A minibinder against an archaeal PfkB domain protein

The binder covered an exposed strand edge and a neighbouring, largely hydrophobic helix face on a carbohydrate kinase PfkB domain-containing protein from a Euryarchaeota archaeon. All structures and binding effects described here were computed, not measured.

Target sequence: MAQAKRFLRVASTEGLLRFTAVVVATLGPRGSAIYSRDGKIRIPRVPPKRVVDVTGAGDAYRAGFYAGLSRGLDLRRCGILGSSVASFVVEAPGTQTHLPTWAQALSRARKFASF

The starting binder, 76 residues long: QLLEALLSLLKQFLKAVGFKDPEARFFTEDDGVFFFVFVDGDDDPRRRDDDDRIEDFAEKIDKPAESFFERYRREQ

The predicted pose of the binder on its target:
Amino acid sequence: MAQAKRFLRVASTEGLLRFTAVVVATLGPRGSAIYSRDGKIRIPRVPPKRVVDVTGAGDAYRAGFYAGLSRGLDLRRCGILGSSVASFVVEAPGTQTHLPTWAQALSRARKFASF
Amino acid sequence: QLLEALLSLLKQFLKAVGFKDPEARFFTEDDGVFFFVFVDGDDDPRRRDDDDRIEDFAEKIDKPAESFFERYRREQ
């Protein structure tokens, strides 16, 4: 955070903002994909026990992805965590009644990568 | 503030390109700003080229962010 403000102050007044772009696409039943200059990373769909209501699946995916980023995980693991969180949220109606704990999200994610 | 203005412009651009419900977040490091863009790439049975469209978009926004990945791409 503090280093980002330093960089932004240098770049933001008169010049171009330097940034690195990563595009993360959710693909519903086909899982998700992460696009960067390093290529494409295909993320498997972490299967829910059942699909009841997909409302909030995108928000859940982003929350899991951000949690991975904040822990310094690579992009593939961040995507798997996003899919794992979403897999819990779609199991019930509404968006806040079936949020997983961190341990629950890791449990499903560990079927696809080490955490 | 500058980051918020850039996010707003990017979201407007993503909608103009046709992505559904775009979302973006900055993630910051010592040598730059990472720009994570989330798009809903739902499969339309009548549209089979979503992966190519998303890939083309990713290349278009990647130029300003070239410094982080330039070494890797040159080595490919």

The binder's second strand paired with the target's backbone from Thr20 to Thr26. Its side chains reached the target helix carrying Tyr61 to Leu69, while the binder's second helix lay over the target's Phe19, Val23 and Tyr35. Each mutant was built on and compared with the reference, meaning the best design so far.

Think of F35P as a predicted downgrade to binding. The binder's Phe35 had rested against the target's Phe19 and hydrogen-bonded through its backbone to Thr20 and Val22. No reliable complex emerged with proline, which lacks an amide hydrogen and probably disrupted the strand pairing.

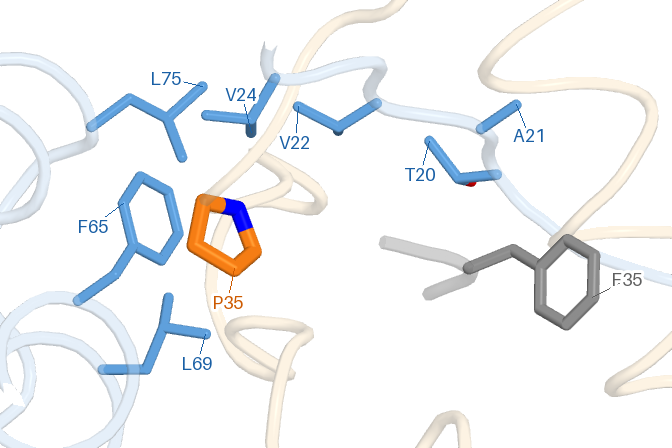
F35P laid onto the earlier pose near the target's Thr20 and Val22, with the old side chain gray, the new one orange and target residues blue. These views use one predicted model apiece and draw its polar contacts as dashes; the text goes by what most predictions agree on, which may be fewer bonds.

Next came V33L, which hurt predicted binding. Val33, on the same binder strand, had touched the target's Phe19 and made a backbone hydrogen bond to Thr20. The mutant found no dependable pose, perhaps because leucine is larger and less suited to strands.

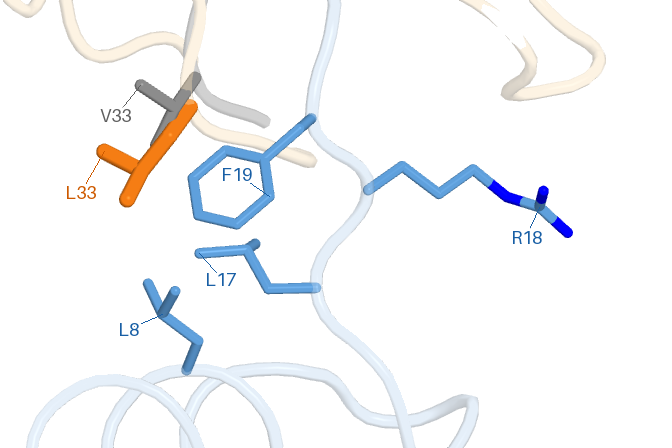
V33L beside the target's Leu17, Arg18 and Phe19.

Honestly, E23V+G32I+V39I+D62V looked like an improvement in the prediction. As the pose shifted, the binder's Val23 kept the contact with the target's Arg62, and Ile32 settled against Arg18, which glycine had only grazed. Ile39 kept its strand pairing and added the target's Val23, while Val62 traded a salt bridge to Arg37 for packing on Ala21. Extra nonpolar contact plausibly helped, though no single mutation could be credited. This became the reference.

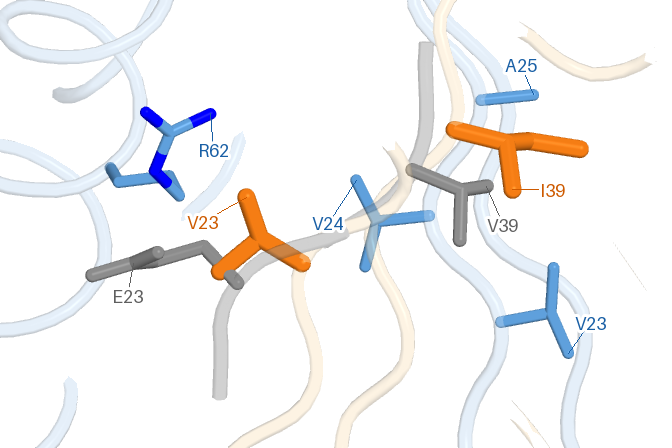
V39I and E23V with the target's Val23, Ala25 and Arg62.

With F34E, the binder was expected to bind less tightly. Both side chains at this strand position touched the target's Thr20, but the pose moved and the binder's Phe69 picked up the target's Leu8. Putting a charge where an aromatic ring had packed probably carried a desolvation cost.

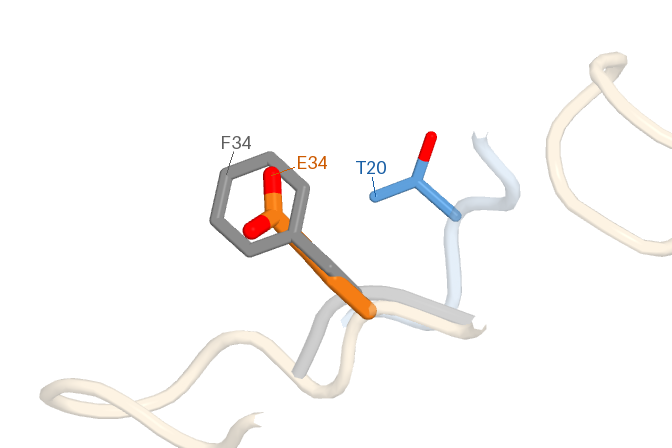
F34E at the target's Thr20, with the old binder laid onto the new pose.

For F36N, computed binding was far weaker than that of the reference. The binder's Phe36 had reached from its strand into a patch formed by the target's Val22, Phe65, Leu69 and Leu75. Small, polar asparagine was presumably a poor match for that greasy surface, and no credible pose remained.

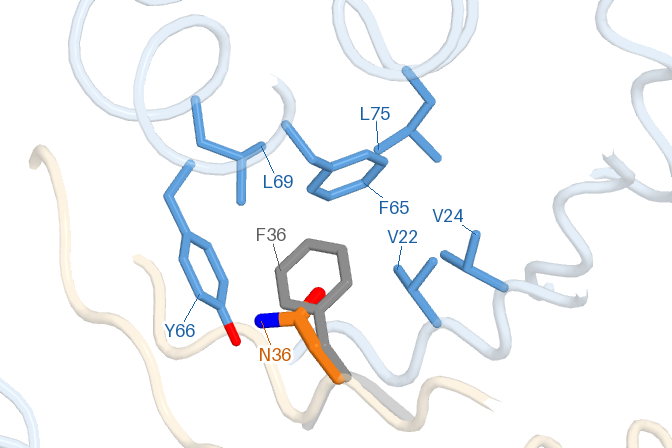
F36N amid the target's Val22, Phe65, Leu69 and Leu75.

Grafting D31Y+D49Q onto the reference left its predicted grip about the same. In a binder loop, Tyr31 kept the backbone hydrogen bond to the target's Arg18 but exchanged a salt bridge with that residue for packing on Phe7, possibly an even trade. Helix position 49 made no lasting contact either way. The reference stayed.

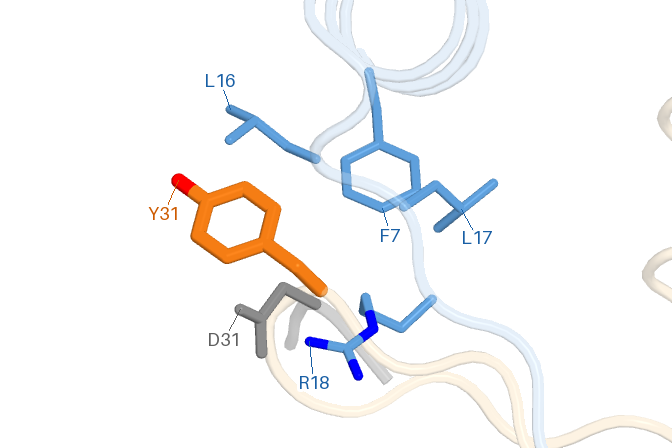
D31Y near the target's Phe7 and Arg18.

F36Y+R73F amounted to a neutral change in modelled binding. The binder's Tyr36 held the target's Val22, Phe65 and Leu69 but lost Leu75, while Phe73, on the second helix, kept Phe19 and added Ser12. Both positions seemed to tolerate these rings, although opposing effects could have cancelled. Neither mutation was kept.

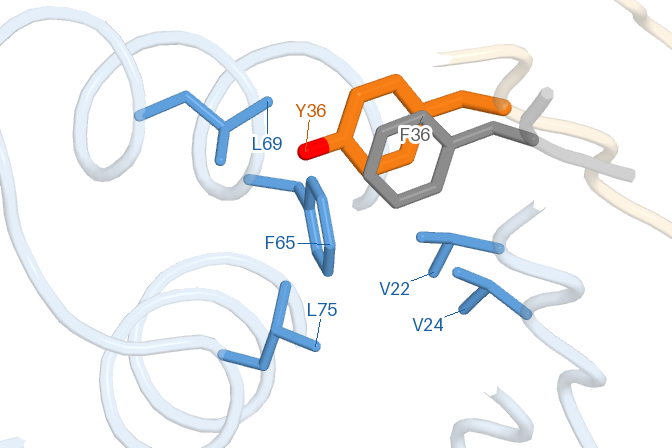
F36Y against the target's Val22, Phe65, Leu69 and Leu75.

Consider R47D, which helped predicted binding. Neither residue at this binder loop position steadily touched the target, so its own contacts did not explain the gain. Elsewhere, the binder's Leu6, Phe27 and Val37 newly met the target's Phe19, Tyr66 and Val23, respectively. The mutant became the reference.

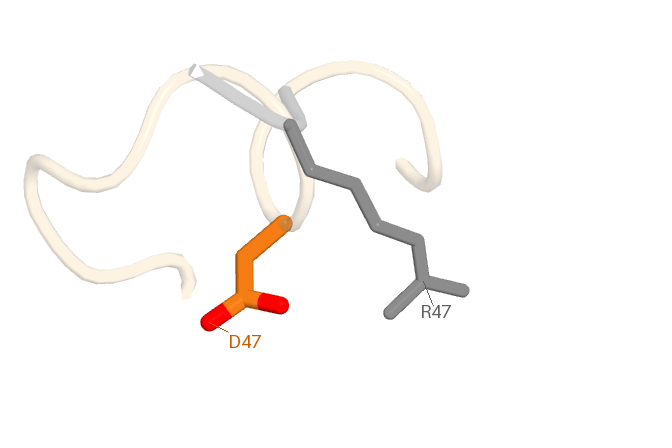
R47D, with the old binder laid onto the new pose and no target residue close enough to draw.

R73E looked like a step backward in the model. The binder's Arg73 had lain against the target's Phe19 and hydrogen-bonded to the backbone of Leu17, whereas glutamate merely brushed Arg9. The binder's Leu6 and Phe69 also left Phe19. Since phenylalanine had been tolerated here alongside F36Y, covering Phe19 may have mattered more than positive charge.

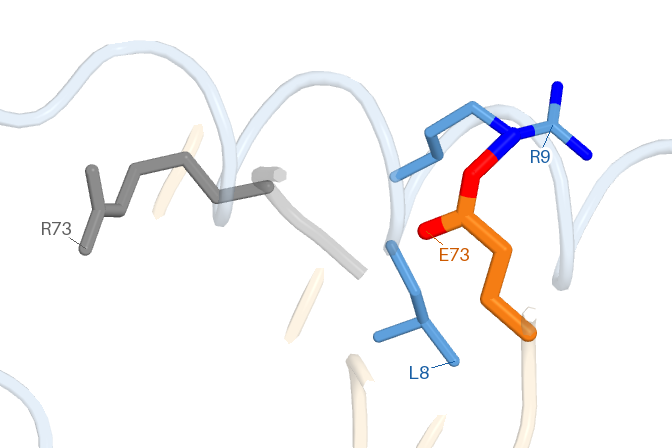
R73E near the target's Leu8 and Arg9, with the old binder laid onto the new pose.

With F34E+A58Y, binding was expected to be much weaker. The binder's Glu34 still touched the target's Thr20. On the second helix, Tyr58 kept alanine's contacts with the target's Val23 and Tyr35 and added backbone hydrogen bonds to Ser36 and Arg37, but the binder's Glu55 lost its salt bridge to Lys40. The bulky ring may have crowded the interface, though F34E had already been unfavorable alone.

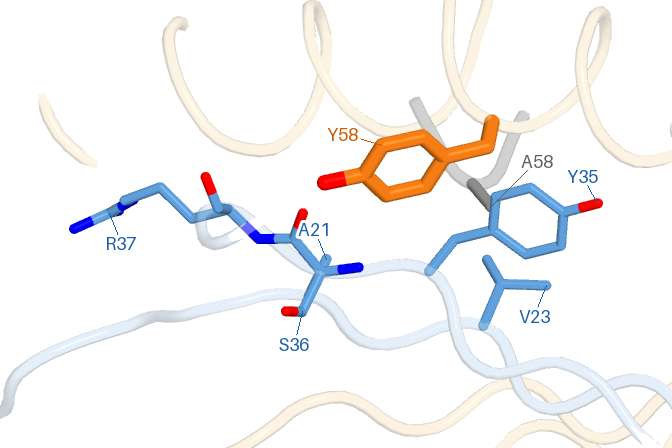
A58Y among the target's Val23, Tyr35, Ser36 and Arg37.

The V17E+F69L mutant had far stronger computed binding than the reference. Position 17, on the binder's first helix, had no steady target contact before or after, and Leu69 touched the target's Phe19 as phenylalanine had. The pose shifted, bringing the binder's Asp51 against the target's Leu27 and Arg30, and Asp52 into a salt bridge with Arg30, while Phe27 left Tyr66 and Ile32 left Arg18. That reseating may explain the gain, but neither mutation was tested alone. Both were carried forward.

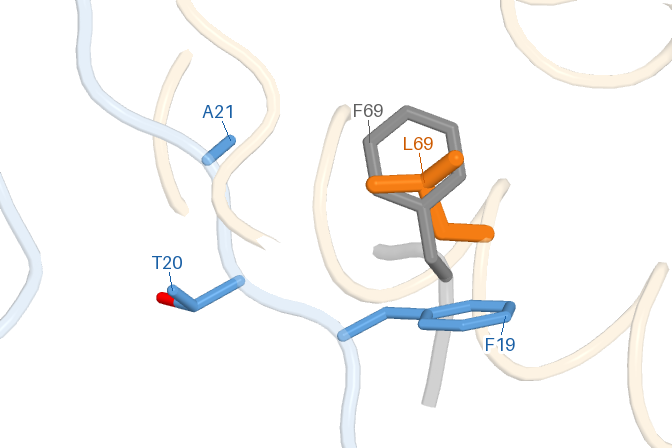
F69L beside the target's Phe19, Thr20 and Ala21.

Grafting F36L onto the new reference loosened its predicted grip. The binder's Leu36 kept the target's Val22 and Phe65 and gained Tyr66, but no longer reached Leu69 or Leu75. Together with the asparagine and tyrosine results, this suggested that the patch needed an aromatic ring's reach as well as hydrophobicity.

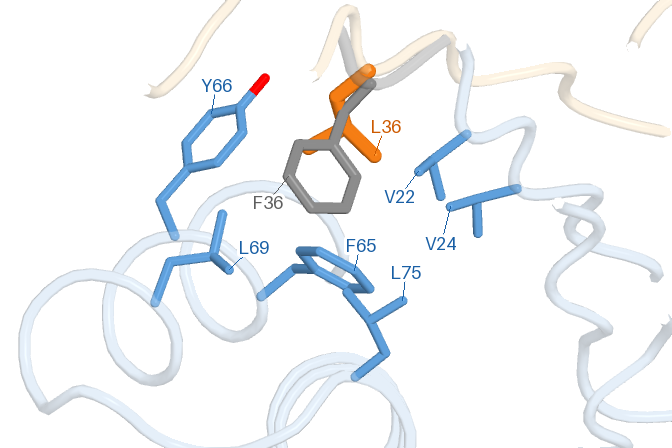
F36L with the target's Val22, Phe65, Tyr66, Leu69 and Leu75.

Think of V33I as a downgrade in modelled binding. The binder's Ile33 preserved the backbone hydrogen bonds to the target's Arg18 and Thr20 and the packing on Phe19, even adding Leu17. These contacts did not account for the decline, but leucine had also fared worse, hinting at little room beyond valine.

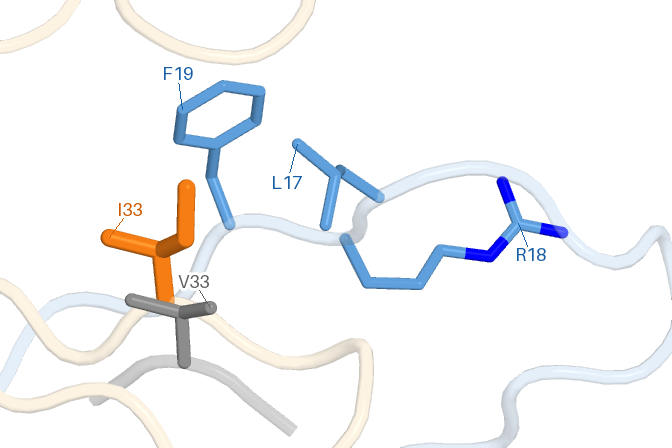
V33I next to the target's Leu17, Arg18 and Phe19.

Then came E66K, which badly hurt predicted binding. From the binder's second helix, Glu66 had hydrogen-bonded to the target's Thr20 and the backbone of Ala21, and formed a salt bridge with Arg37. Lysine touched only Leu16, and the shifted pose lost the binder's Asp52 salt bridge to the target's Arg30. Reversing the charge likely dismantled a polar anchor.

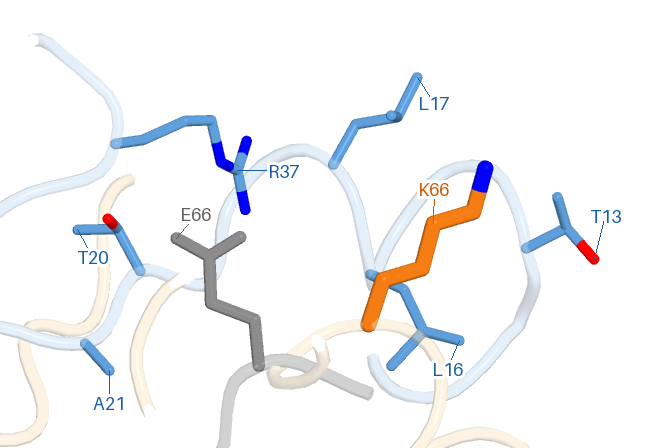
E66K with the target's Leu16, Thr20, Ala21 and Arg37.

T28L+D31Y+F38L+E55S looked like a large step backward in the prediction. No trustworthy pose was found. The binder's Phe38 had nestled among the target's Val24, Tyr61, Arg62, Phe65 and Tyr66, and Glu55 had touched Leu27 and bonded to Tyr35 and Lys40. The binder's Thr28 had lacked steady contacts, and D31Y had been tolerated in an earlier pair. Shrinking positions 38 and 55 was therefore the likelier cause, though neither was isolated.

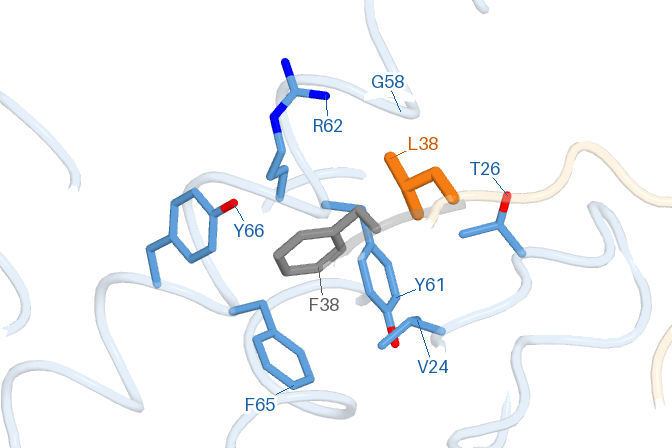
F38L among the target's Val24, Tyr61, Arg62, Phe65 and Tyr66.

With V33I+E55R, the binder was expected to bind far less tightly. Its Ile33 kept valine's contacts, but Arg55 hardly reached the target's Tyr35 and lost Leu27 and the Lys40 salt bridge. In the shifted pose, the binder's Asp51 left the target's Leu27 and Arg30 for Lys40. The drop exceeded that of V33I alone, suggesting that arginine suited this basic neighbourhood poorly.

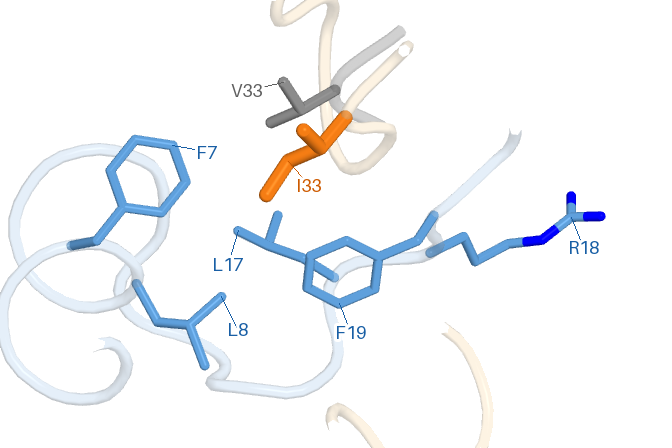
V33I, in the V33I+E55R mutant, near the target's Arg18 and Phe19.

For V33I+G41A, computed binding was far below that of the reference. The binder's Ile33 again kept its contacts, and Ala41, just past the strand, retained the backbone hydrogen bond to the target's Thr26. However, the pose moved, and the binder's Asp40 lost Thr26 while Asp51 lost Leu27. Since V33I alone had cost less, the loop may have needed glycine's conformational freedom.

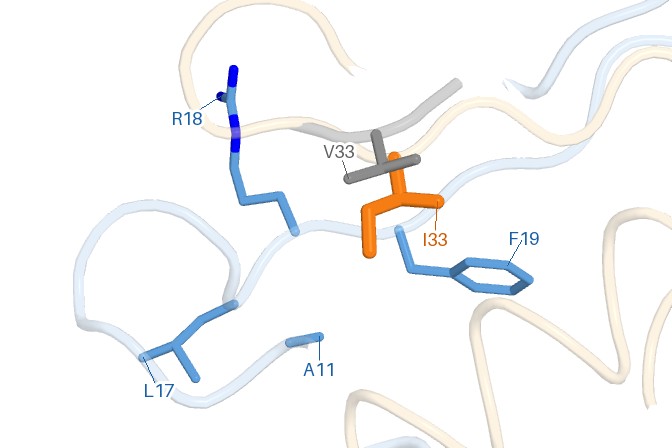
V33I, in the V33I+G41A mutant, near the target's Leu17, Arg18 and Phe19.

The best design carried V17E+E23V+G32I+V39I+R47D+D62V+F69L. It had a confidently modelled interface and was predicted to bind far better than the start.

Final sequence: QLLEALLSLLKQFLKAEGFKDPVARFFTEDDIVFFFVFIDGDDDPRDRDDDDRIEDFAEKIVKPAESFLERYRREQ

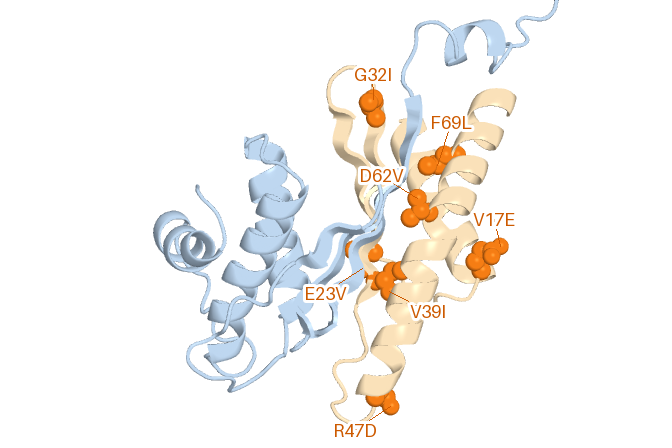
The final complex, with the target pale blue, the binder pale orange and side chains that differ from the start as orange spheres.

Overall, the predictions favored an unbroken backbone pairing along the target's Arg18 to Thr26, with valine at binder position 33, phenylalanine at 34 and 35, and glycine at 41. They favored an aromatic ring at binder position 36, and probably 38, against the target's hydrophobic helix face. The target's Phe19 was best left covered, here with help from the binder's Leu6, Leu69 and Arg73.

The predictions also favored acidic side chains facing the target's basic residues: the binder's Glu66 toward Arg37, Glu55 toward Lys40, and Asp51 and Asp52 toward Arg30. They argued against proline in the pairing strand, larger residues at binder position 33, smaller ones at 36, glutamate at 34 or 73, and positive charge at 55 or 66.